# Changing a nanobody against a NigD-like protein

The target was a NigD-like C-terminal beta sandwich domain-containing protein from Bacteroidia.

Target sequence: MRRNFYLVWALLVVFASGCSMDNEESEYYQYTLGVVEGNSASTFMIFTDGGERLRPVEFQPTNYEIEEGKRVLARYSVIEESDSETYDYSVKLASISNVLTKQIVVANEEVRDTIGNDPVTINWLSIGNGYLNVDFAFWADSEPHYFDLVLDSTKQDKEGFITLNFHHNAKEDIKYMQYSGLISFPLEMLEDDAADSVKLLFTSKKEDNSIFTKELEYKYGEEE

Starting nanobody, numbered sequentially along the chain: QVQLQESGGGLVQAGGSLTLSCAVSGLISSIHSMGWFRQAPGKEREFVAAINWLTGSTYYTDSVKGRFTISRDNAKNTVFLQMNSLKPEDTAVYYCAALDFSRSRRMRDLNAYGYWGQGTQVTVSS

Folding the sequences together gives this model.
């Protein structure tokens, strides 16, 4: 049985009601990261980072442009578990938005000179659908800020690990308010055809100038 | 933008040892893996050994396992092939090759490698 009701990192909100069934239907919403499959509002699916396919059959967003392969963050509620071979759940889609996706930057002298090393706070990290997802916070005012994940094959901070440095360029902006961001980075370029996984060491500079580190494993080989 | 230069080839008696070196220069940070290939007279170029530049993992063709060792010196940007217990069938031109991030990750496939050295001759006498 491959039904896992999962990948819930959103606060569950339950409405209590003494009214009609229309007014009391519990809006039990979840968040998920995923990839859009299909190009039609009537037939597209969301392939979640948890490995399940969601079929939106009720759709509140009216202006989202469906595009095959887009990285998305979706808020949904489950209507019904499917017996279909093509999807796992029929869902009510409350919201959907694109997640900024950036390629890992391979380091060189020009990159090192321009990439920045301003502090950033890491809220959480995850790997799914071949992406590393970085949720972070930073202090800003009115200037654009840039965030990149950098790889330098000449550096190995820990034997057997691929070191990835998450860089923040504040463009000398003032630290006025704290903002958050979420960026997905495809990991395919790091794959080793002779192995089923690679180990990653994620690093970033914290507000106190110390280094945040986190070990992750990117599994991309055949899964049983 | 990656340049490779082999050295260390020569004539050696069967059962002997030889160390090949490959100096790597240019855009080294773009390298995913390094490989050694060889080509005997009248034969196609074949995979010998590879090292994942990021992880240090090593891979060998069956005929050299236990006899050959690939390694790198990070400080010198040099890849080595230590060849022990050499046999006449190891006689070939040996090529160093680099696989960068923009290409296939098929570390045993010569067509995946975008940068090649000039080759160095290894001759094993009986």
């Amino acid at each position: 049985m491959r039904r896992n009701f999962y990948l819930v990192w959103a606060l569950l909100v339950v409405f209590a009601s003494g009214c009609s069934m229309d007014n009391e239907e519990s809006e039990y919403y979840q968040y998920t990261l995923g990839v859009v499959e299909g190009n039609s509002a009537s037939t597209f699916m969301i392939f979640t980072d948890g490995g399940e396919r969601l079929r939106p059959v009720e759709f509140q967003p009216t202006n989202y442009e469906i595009e095959e392969g887009k990285r998305v963050l979706a808020r949904y509620s489950v209507i019904e578990e499917s017996d279909s071979e093509t999807y796992d759940y029929s869902v009510k889609l409350a919201s959907i938005s694109n997640v900024l996706t950036k390629q890992i930057v391979v380091a060189n002298e020009e990159v090192r000179d321009t990439i920045g090393n301003d502090p950033v706070t890491i809220n959480w990290l995850s790997i799914g659908n071949g992406y590393l997802n970085v949720d972070f916070a930073f202090w800003a005012d009115s200037e654009p800020h840039y965030f990149d994940l950098v790889l330098d094959s000449t550096k190995q901070d820990k034997e057997g690990f691929i070191t990835l440095n998450f860089h923040h360029n504040a463009k000398e902006d003032i630290k006025y308010m704290q903002y958050s961001g979420l960026i997905s980075f495809p990991l395919e370029m790091l794959e080793d055809d002779a192995a089923d996984s690679v180990k990653l060491l994620f690093t970033s500079k914290k507000e106190d100038n110390s280094i945040f580190t986190k070990e992750l494993e990117y599994k991309y080989g055949e899964e049983e | 933008q990656v340049q490779l230069q082999e050295s260390g080839g020569g004539l050696v008696q069967a059962g002997g040892s030889l160390t090949l070196s490959c100096a790597v220069s240019g855009l080294i940070s773009s390298i995913h893996s390094m490989g050694w290939f060889r080509q005997a007279p009248g034969k196609e170029r074949e995979f010998v050994a590879a090292i994942n530049w990021l992880t240090g993992s090593t891979y060998y063709t069956d005929s050299v396992k236990g006899r050959f060792t690939i390694s790198r010196d990070n400080a010198k940007n040099t890849v080595f092939l230590q060849m022990n217990s050499l046999k006449p069938e190891d006689t070939a031109v040996y090529y160093c090759a680099a696989l960068d991030f923009s290409r296939s990750r098929r570390m045993r496939d010569l067509n995946a490698y975008g940068y090649w050295g000039q080759g160095t001759q290894v001759t094993v006498s009986s």

All structures and binding effects described here were predicted by computation, not measured in a laboratory.

## 1. Y59F+F101L+R106K

In the starting binder, Tyr59 in CDR2 hydrogen-bonded to target Asp192 and lay against Ala194. In CDR3, Phe101 sat among target Val106, Leu151, Ser153 and Met189, while Arg106 made a backbone hydrogen bond to target Asp193.

Predicted affinity for this mutant went down. It could not be placed reliably on the target, so no contacts explained the loss.

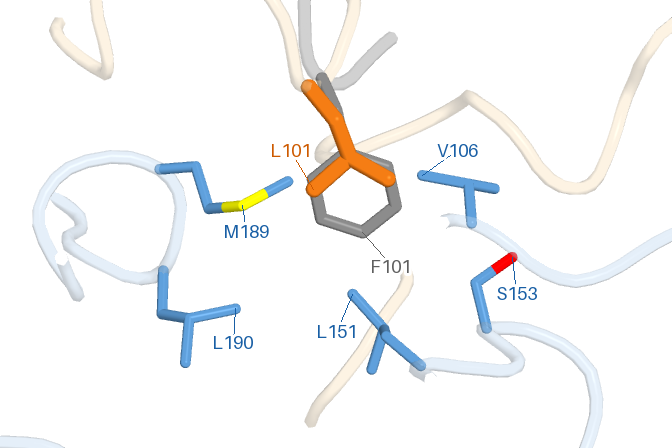
F101L is shown with the old side chain gray, the new one orange, and target Val106, Leu151, Ser153, Met189 and Leu190 blue. Here and below, any dashes link polar atoms that lie close in one sampled model; only those that persist from model to model count as bonds in the text.

## 2. S30L+R105L

Binder Ser30 in CDR1 only grazed target Val106 and Ser153, while Arg105 in CDR3 rested against target Met189 and Glu191.

What happened to predicted binding was that it fell. Leu30 brushed target Ser153, and Leu105 kept the arginine's neighbors. Removing a positive charge beside an acidic stretch may have hurt, as may the extra bulk at position 30.

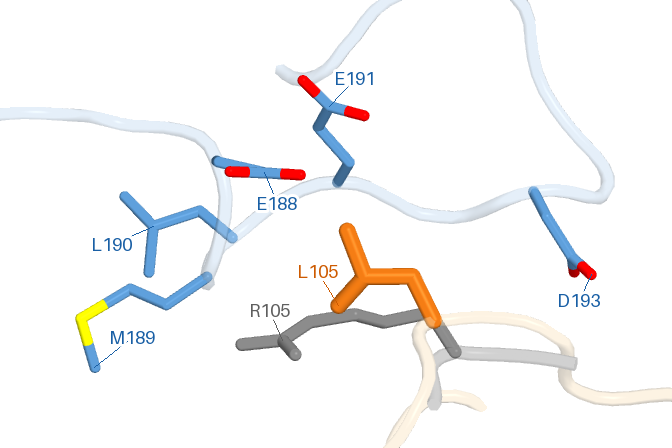
R105L is shown beside target Glu188, Met189, Glu191 and Asp193.

## 3. S29F+I31T+L54M

In CDR1, Ser29 hydrogen-bonded to the backbone of target Ala107, and both Ser29 and Ile31 made backbone hydrogen bonds to target Ser153. Leu54 in CDR2 touched target Ser153 and Ile162, with a backbone bond to Gln156.

Modelled target engagement was greatly reduced relative to the starting design. No dependable pose emerged, although phenylalanine could not have supplied the serine's side-chain hydrogen bond.

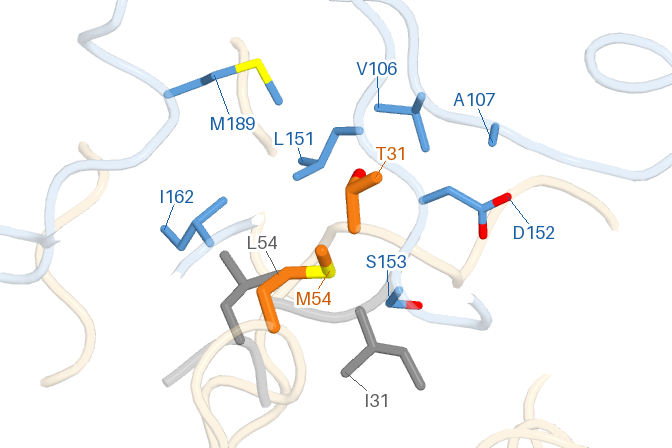
L54M and I31T are shown near target Leu151, Asp152, Ser153 and Ile162.

## 4. L54F+F101K+M107L

Binder Leu54 lay against target Ser153 and Ile162, and Phe101 against the patch around target Leu151 and Met189. Met107 in CDR3 scarcely reached target Asp192.

Taken together, these changes badly hurt predicted binding, and the pose was uncertain. Placing a charged lysine on a largely nonpolar patch was one plausible cause.

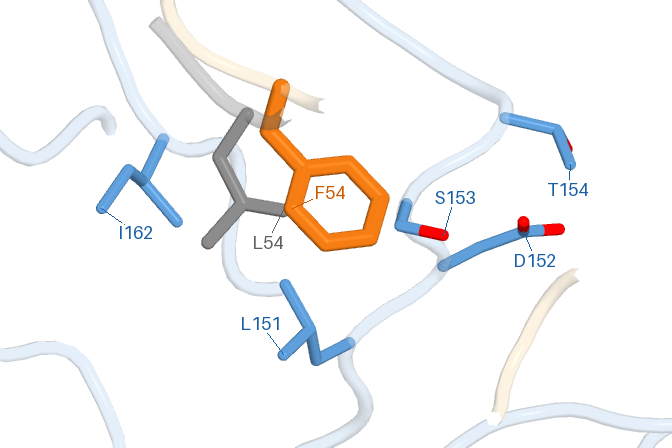
L54F is laid onto the earlier design's pose, near target Leu151, Ser153 and Ile162.

## 5. L54P

This mutant changed only binder Leu54, which touched target Ser153 and Ile162 and made a backbone hydrogen bond to Gln156.

With L54P, the binder was expected to bind more tightly, and it became the best design so far. Pro54 kept the packing without the hydrogen bond. Binder Ser29 gained a backbone-to-backbone bond with target Ser153, His32 met target Asp192, and Phe101 exchanged target Val106 for Leu190. Proline restricts the backbone, so it may have steadied CDR2 in a suitable shape.

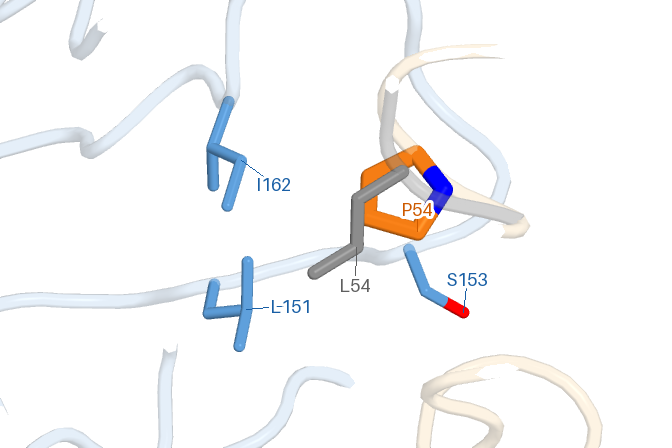
L54P is shown with target Leu151, Ser153 and Ile162.

## 6. F101Q

With Pro54 carried forward, binder Phe101 nestled against target Leu151, Ser153, Met189 and Leu190.

Predicted affinity for the F101Q mutant dropped sharply, and no reliable pose was found. Because this change came alone, it marked position 101 as important. A polar amide was probably a poor substitute for an aromatic ring among these greasy side chains.

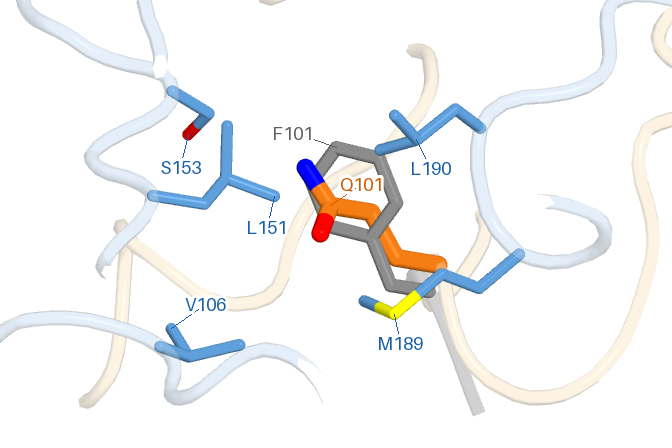
F101Q is laid onto the earlier design's pose, among target Leu151, Ser153, Met189 and Leu190.

## 7. S30Y

Binder Ser30 still made only glancing contact with target Val106 and Ser153.

What S30Y did to computed binding was to lower it steeply. The mutant had no trustworthy pose, but the ring may have lacked room beside the closely bonded CDR1 backbone. Light contact need not mean free space.

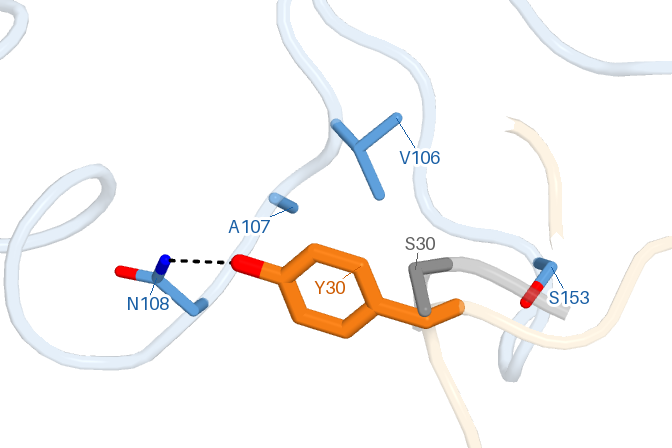
S30Y is shown near target Val106, Ala107, Asn108 and Ser153.

## 8. Y59N+M107I

Binder Tyr59 hydrogen-bonded to target Asp192 and leaned on it and Ala194. Binder Met107 by now made a backbone hydrogen bond to target Asp193.

Predicted target engagement improved relative to the best design so far, and both changes were kept. Asn59 touched only target Ala194, while Ile107 retained the backbone bond and added packing against target Asp192 and Ala194. The branched side chain may have more than repaid the lost tyrosine bond, though neither change was tested alone.

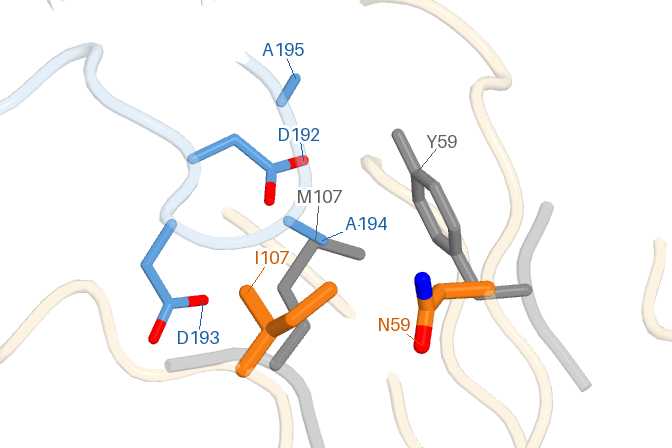
M107I and Y59N are shown with target Asp192, Asp193 and Ala194.

## 9. S30E+R105Y+I107V

Binder Ser30 skimmed target Val106 and Ser153. Arg105 lay along target Glu188, Met189 and Glu191, Ile107 covered target Asp192 and Ala194, and both made backbone bonds to target Asp193.

This combination hurt predicted binding severely. Glu30 stayed marginal, Tyr105 hydrogen-bonded to target Glu188 but left Met189, and Val107 no longer reached target Ala194. Binder Ser29 also lost its packing with target Asp152 and its backbone-to-backbone bond with Ser153. A more negative binder probably suited this acidic surface poorly.

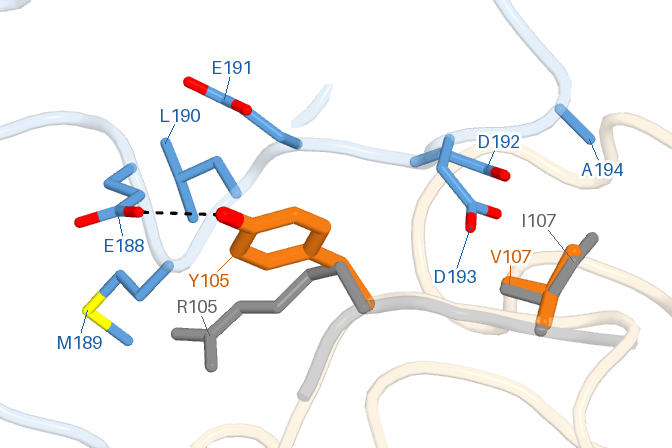
R105Y and I107V are shown along target Glu188 through Ala194.

## 10. S30A+R106K+L110P

Binder Ser30 lightly touched target Val106 and Ser153, and Arg106 rested on target Asp193. Leu110 in CDR3 had no lasting target contact.

With these changes, the binder was expected to bind more tightly, and all were carried forward. Each new residue behaved like its predecessor, while a backbone bond from Pro54 to target Gln156, which came and went between designs, disappeared. The contacts did not explain the gain.

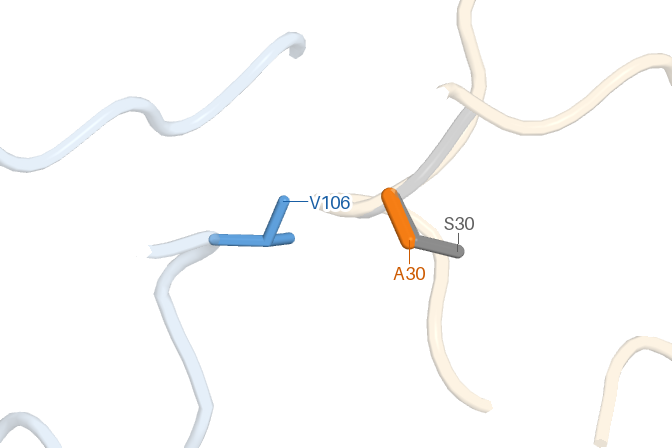
S30A is shown beside target Val106.

## 11. S29Y+I31N+I107V

Binder Ser29 hydrogen-bonded to target Ala107 and Ser153 and touched Asp152. Ile31 made a backbone bond to target Ser153, and Ile107 engaged target Asp192 through Ala194.

Predicted affinity for this mutant fell a long way, leaving no credible pose. Like the earlier phenylalanine, tyrosine at position 29 may have crowded a site suited to serine, but neither was tested alone.

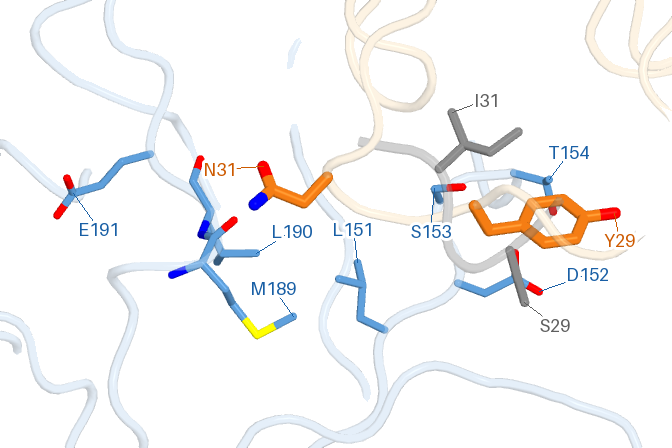
S29Y and I31N are laid onto the earlier design's pose, near target Asp152, Ser153 and Met189.

## 12. I28S+F101D+R105G

Ile28 in CDR1 touched target Thr154 and made a backbone bond to Ser153. Binder Phe101 occupied the nonpolar patch, and Arg105 by now formed a salt bridge with target Glu188.

The computed effect on target engagement was a large reduction, with no settled pose. The changes removed nonpolar bulk and the salt-bridging charge while adding an acid near target carboxylates, and any of these could have contributed.

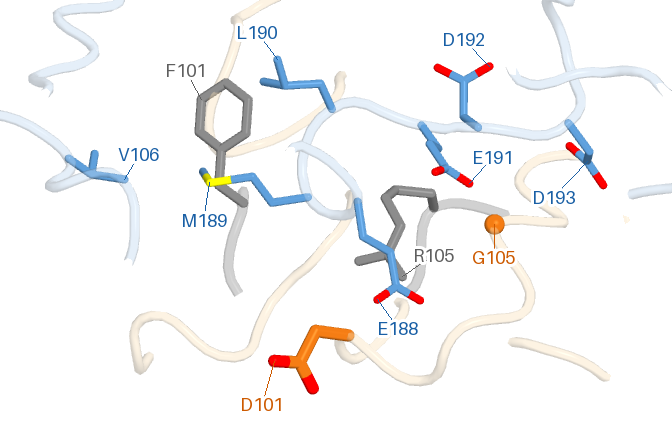
R105G and F101D are shown with target Val106 and Glu188 through Asp193.

## 13. L27F

Leu27 in the binder's CDR1 rested against target Asn108.

Predicted target engagement with L27F was comparable to that of the best design so far, and leucine stayed. Phe27 reached target Val106 as well as Asn108, suggesting that extra nonpolar contact here was worth little.

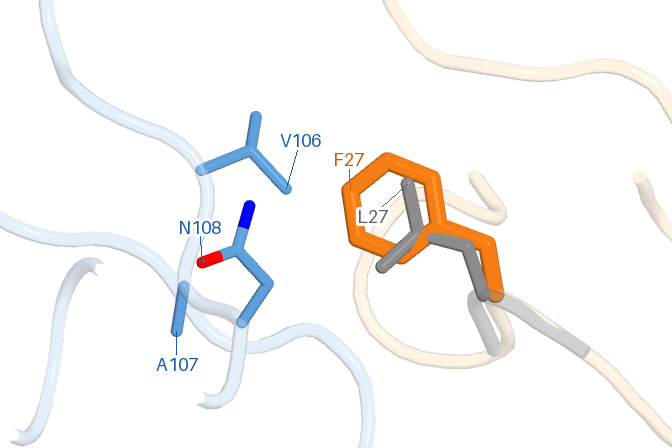
L27F is shown beside target Val106, Ala107 and Asn108.

## 14. I28L+W53P+P54G

Binder Ile28 touched target Thr154 and made a backbone bond to Ser153. In CDR2, Trp53 and Pro54 both pressed against target Ser153, with Pro54 also meeting target Ile162.

As a group, these changes hurt modelled binding. Leu28 kept only the backbone bond, Pro53 hardly reached the target, and Gly54 traded packing for a backbone bond to target Gln156. Binder Thr55 gained a backbone bond with target Gly160, while framework Asn74 lost its hydrogen bond to target Gln156. Lost packing and a looser CDR2 plausibly outweighed the new bonds.

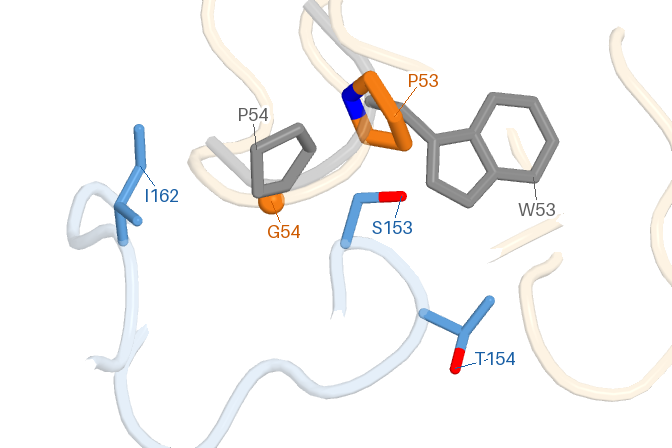
P54G and W53P are shown with target Ser153, Thr154 and Ile162.

## 15. L27I+S29K

Binder Leu27 touched target Asn108, while Ser29 sat against target Ala107 and Asp152, hydrogen-bonding to Ala107 and Ser153.

With L27I+S29K, the binder was expected to bind less tightly. Ile27 lost steady contact, and Asn74 lost its bond to target Gln156. Lys29 formed a salt bridge with target Asp152, but gave up the bond to target Ala107 and approached the positive target Arg112. These costs apparently exceeded the salt bridge's value.

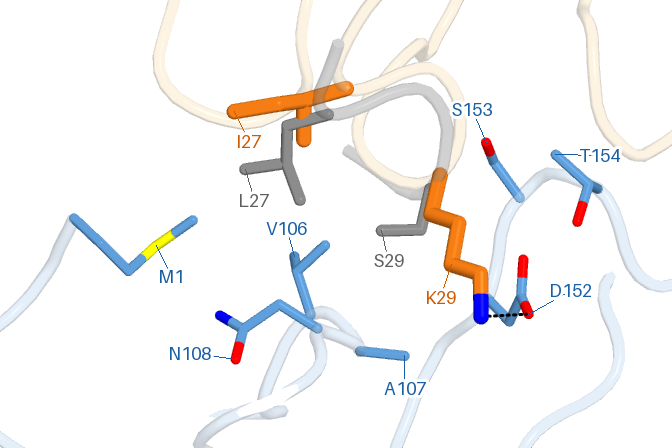
S29K and L27I are shown near target Ala107, Asn108, Asp152 and Ser153.

## 16. F101L

This change, earlier part of a combination, now came alone. Binder Phe101 contacted target Leu151, Ser153, Met189 and Leu190.

Predicted affinity for the F101L mutant went far down. Leu101 held on to target Leu151 and Met189 but lost Ser153 and Leu190. Being nonpolar was evidently insufficient, and the broad ring was probably needed to span the patch.

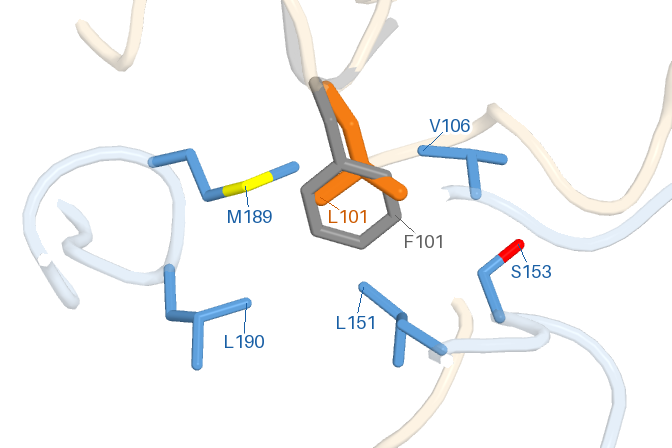
F101L is shown among target Val106, Leu151, Ser153, Met189 and Leu190.

## 17. S29R+W53S+T55L

Binder Ser29 hydrogen-bonded to target Ala107 and Ser153, Trp53 leaned on target Ser153, and Thr55 touched target Gly160 and Ile162.

What happened to predicted binding was that it declined. Arg29 swapped the bond to target Ala107 for a salt bridge with Asp152, and Ser53 kept only faint contact. Leu55 additionally reached target Phe161, Val198 and Gln156. Binder Asn52 and Pro54 gained hydrogen bonds, but Asn74 lost its own, and Phe101 left target Leu190. The new contacts seemingly could not replace those surrendered.

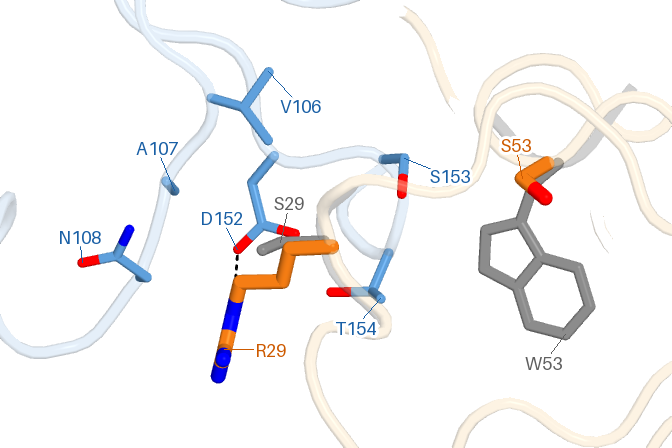
S29R and W53S are shown near target Ala107, Asp152, Ser153 and Thr154.

## The resulting design and what the target wants

The best design overall carried S30A+L54P+Y59N+R106K+M107I+L110P. It was predicted to bind far better than the start, with a confidently modelled interface.

Final sequence: QVQLQESGGGLVQAGGSLTLSCAVSGLISAIHSMGWFRQAPGKEREFVAAINWPTGSTNYTDSVKGRFTISRDNAKNTVFLQMNSLKPEDTAVYYCAALDFSRSRKIRDPNAYGYWGQGTQVTVSS

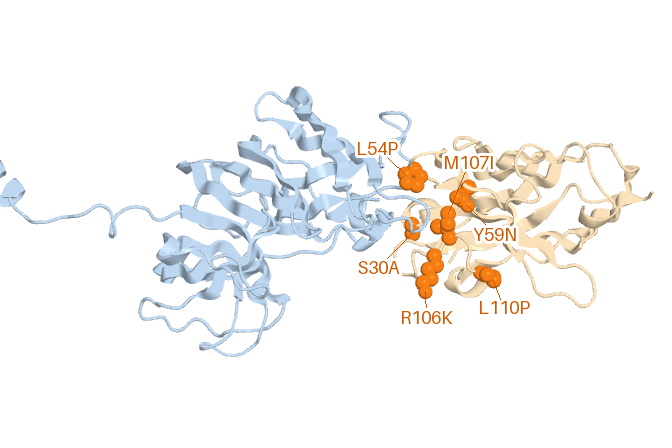
The final complex is shown with the target pale blue, the binder pale orange, and side chains that differ from the start as orange spheres.

In CDR3, the predictions most clearly favored aromatic Phe101 across target Leu151, Ser153, Met189 and Leu190. On the evidence of combined changes, they also favored positive Arg105 beside target Glu188 and branched Ile107 against target Asp192 and Ala194, both with backbone bonds to target Asp193.

In CDR1, they favored backbone bonds from binder positions 28, 29 and 31 to target Ser153, a small hydrogen-bonding serine at 29 facing target Ala107, and a small residue at 30. Position 27 accepted leucine or phenylalanine. In CDR2, they favored rigid Pro54 against target Ser153 and Ile162, probably with bulky Trp53 alongside.

The predictions argued against smaller or polar replacements for binder Phe101 and against tyrosine at 30. Less directly, they disfavored large side chains at 29, removal of Arg105, and added negative charge facing this acidic site.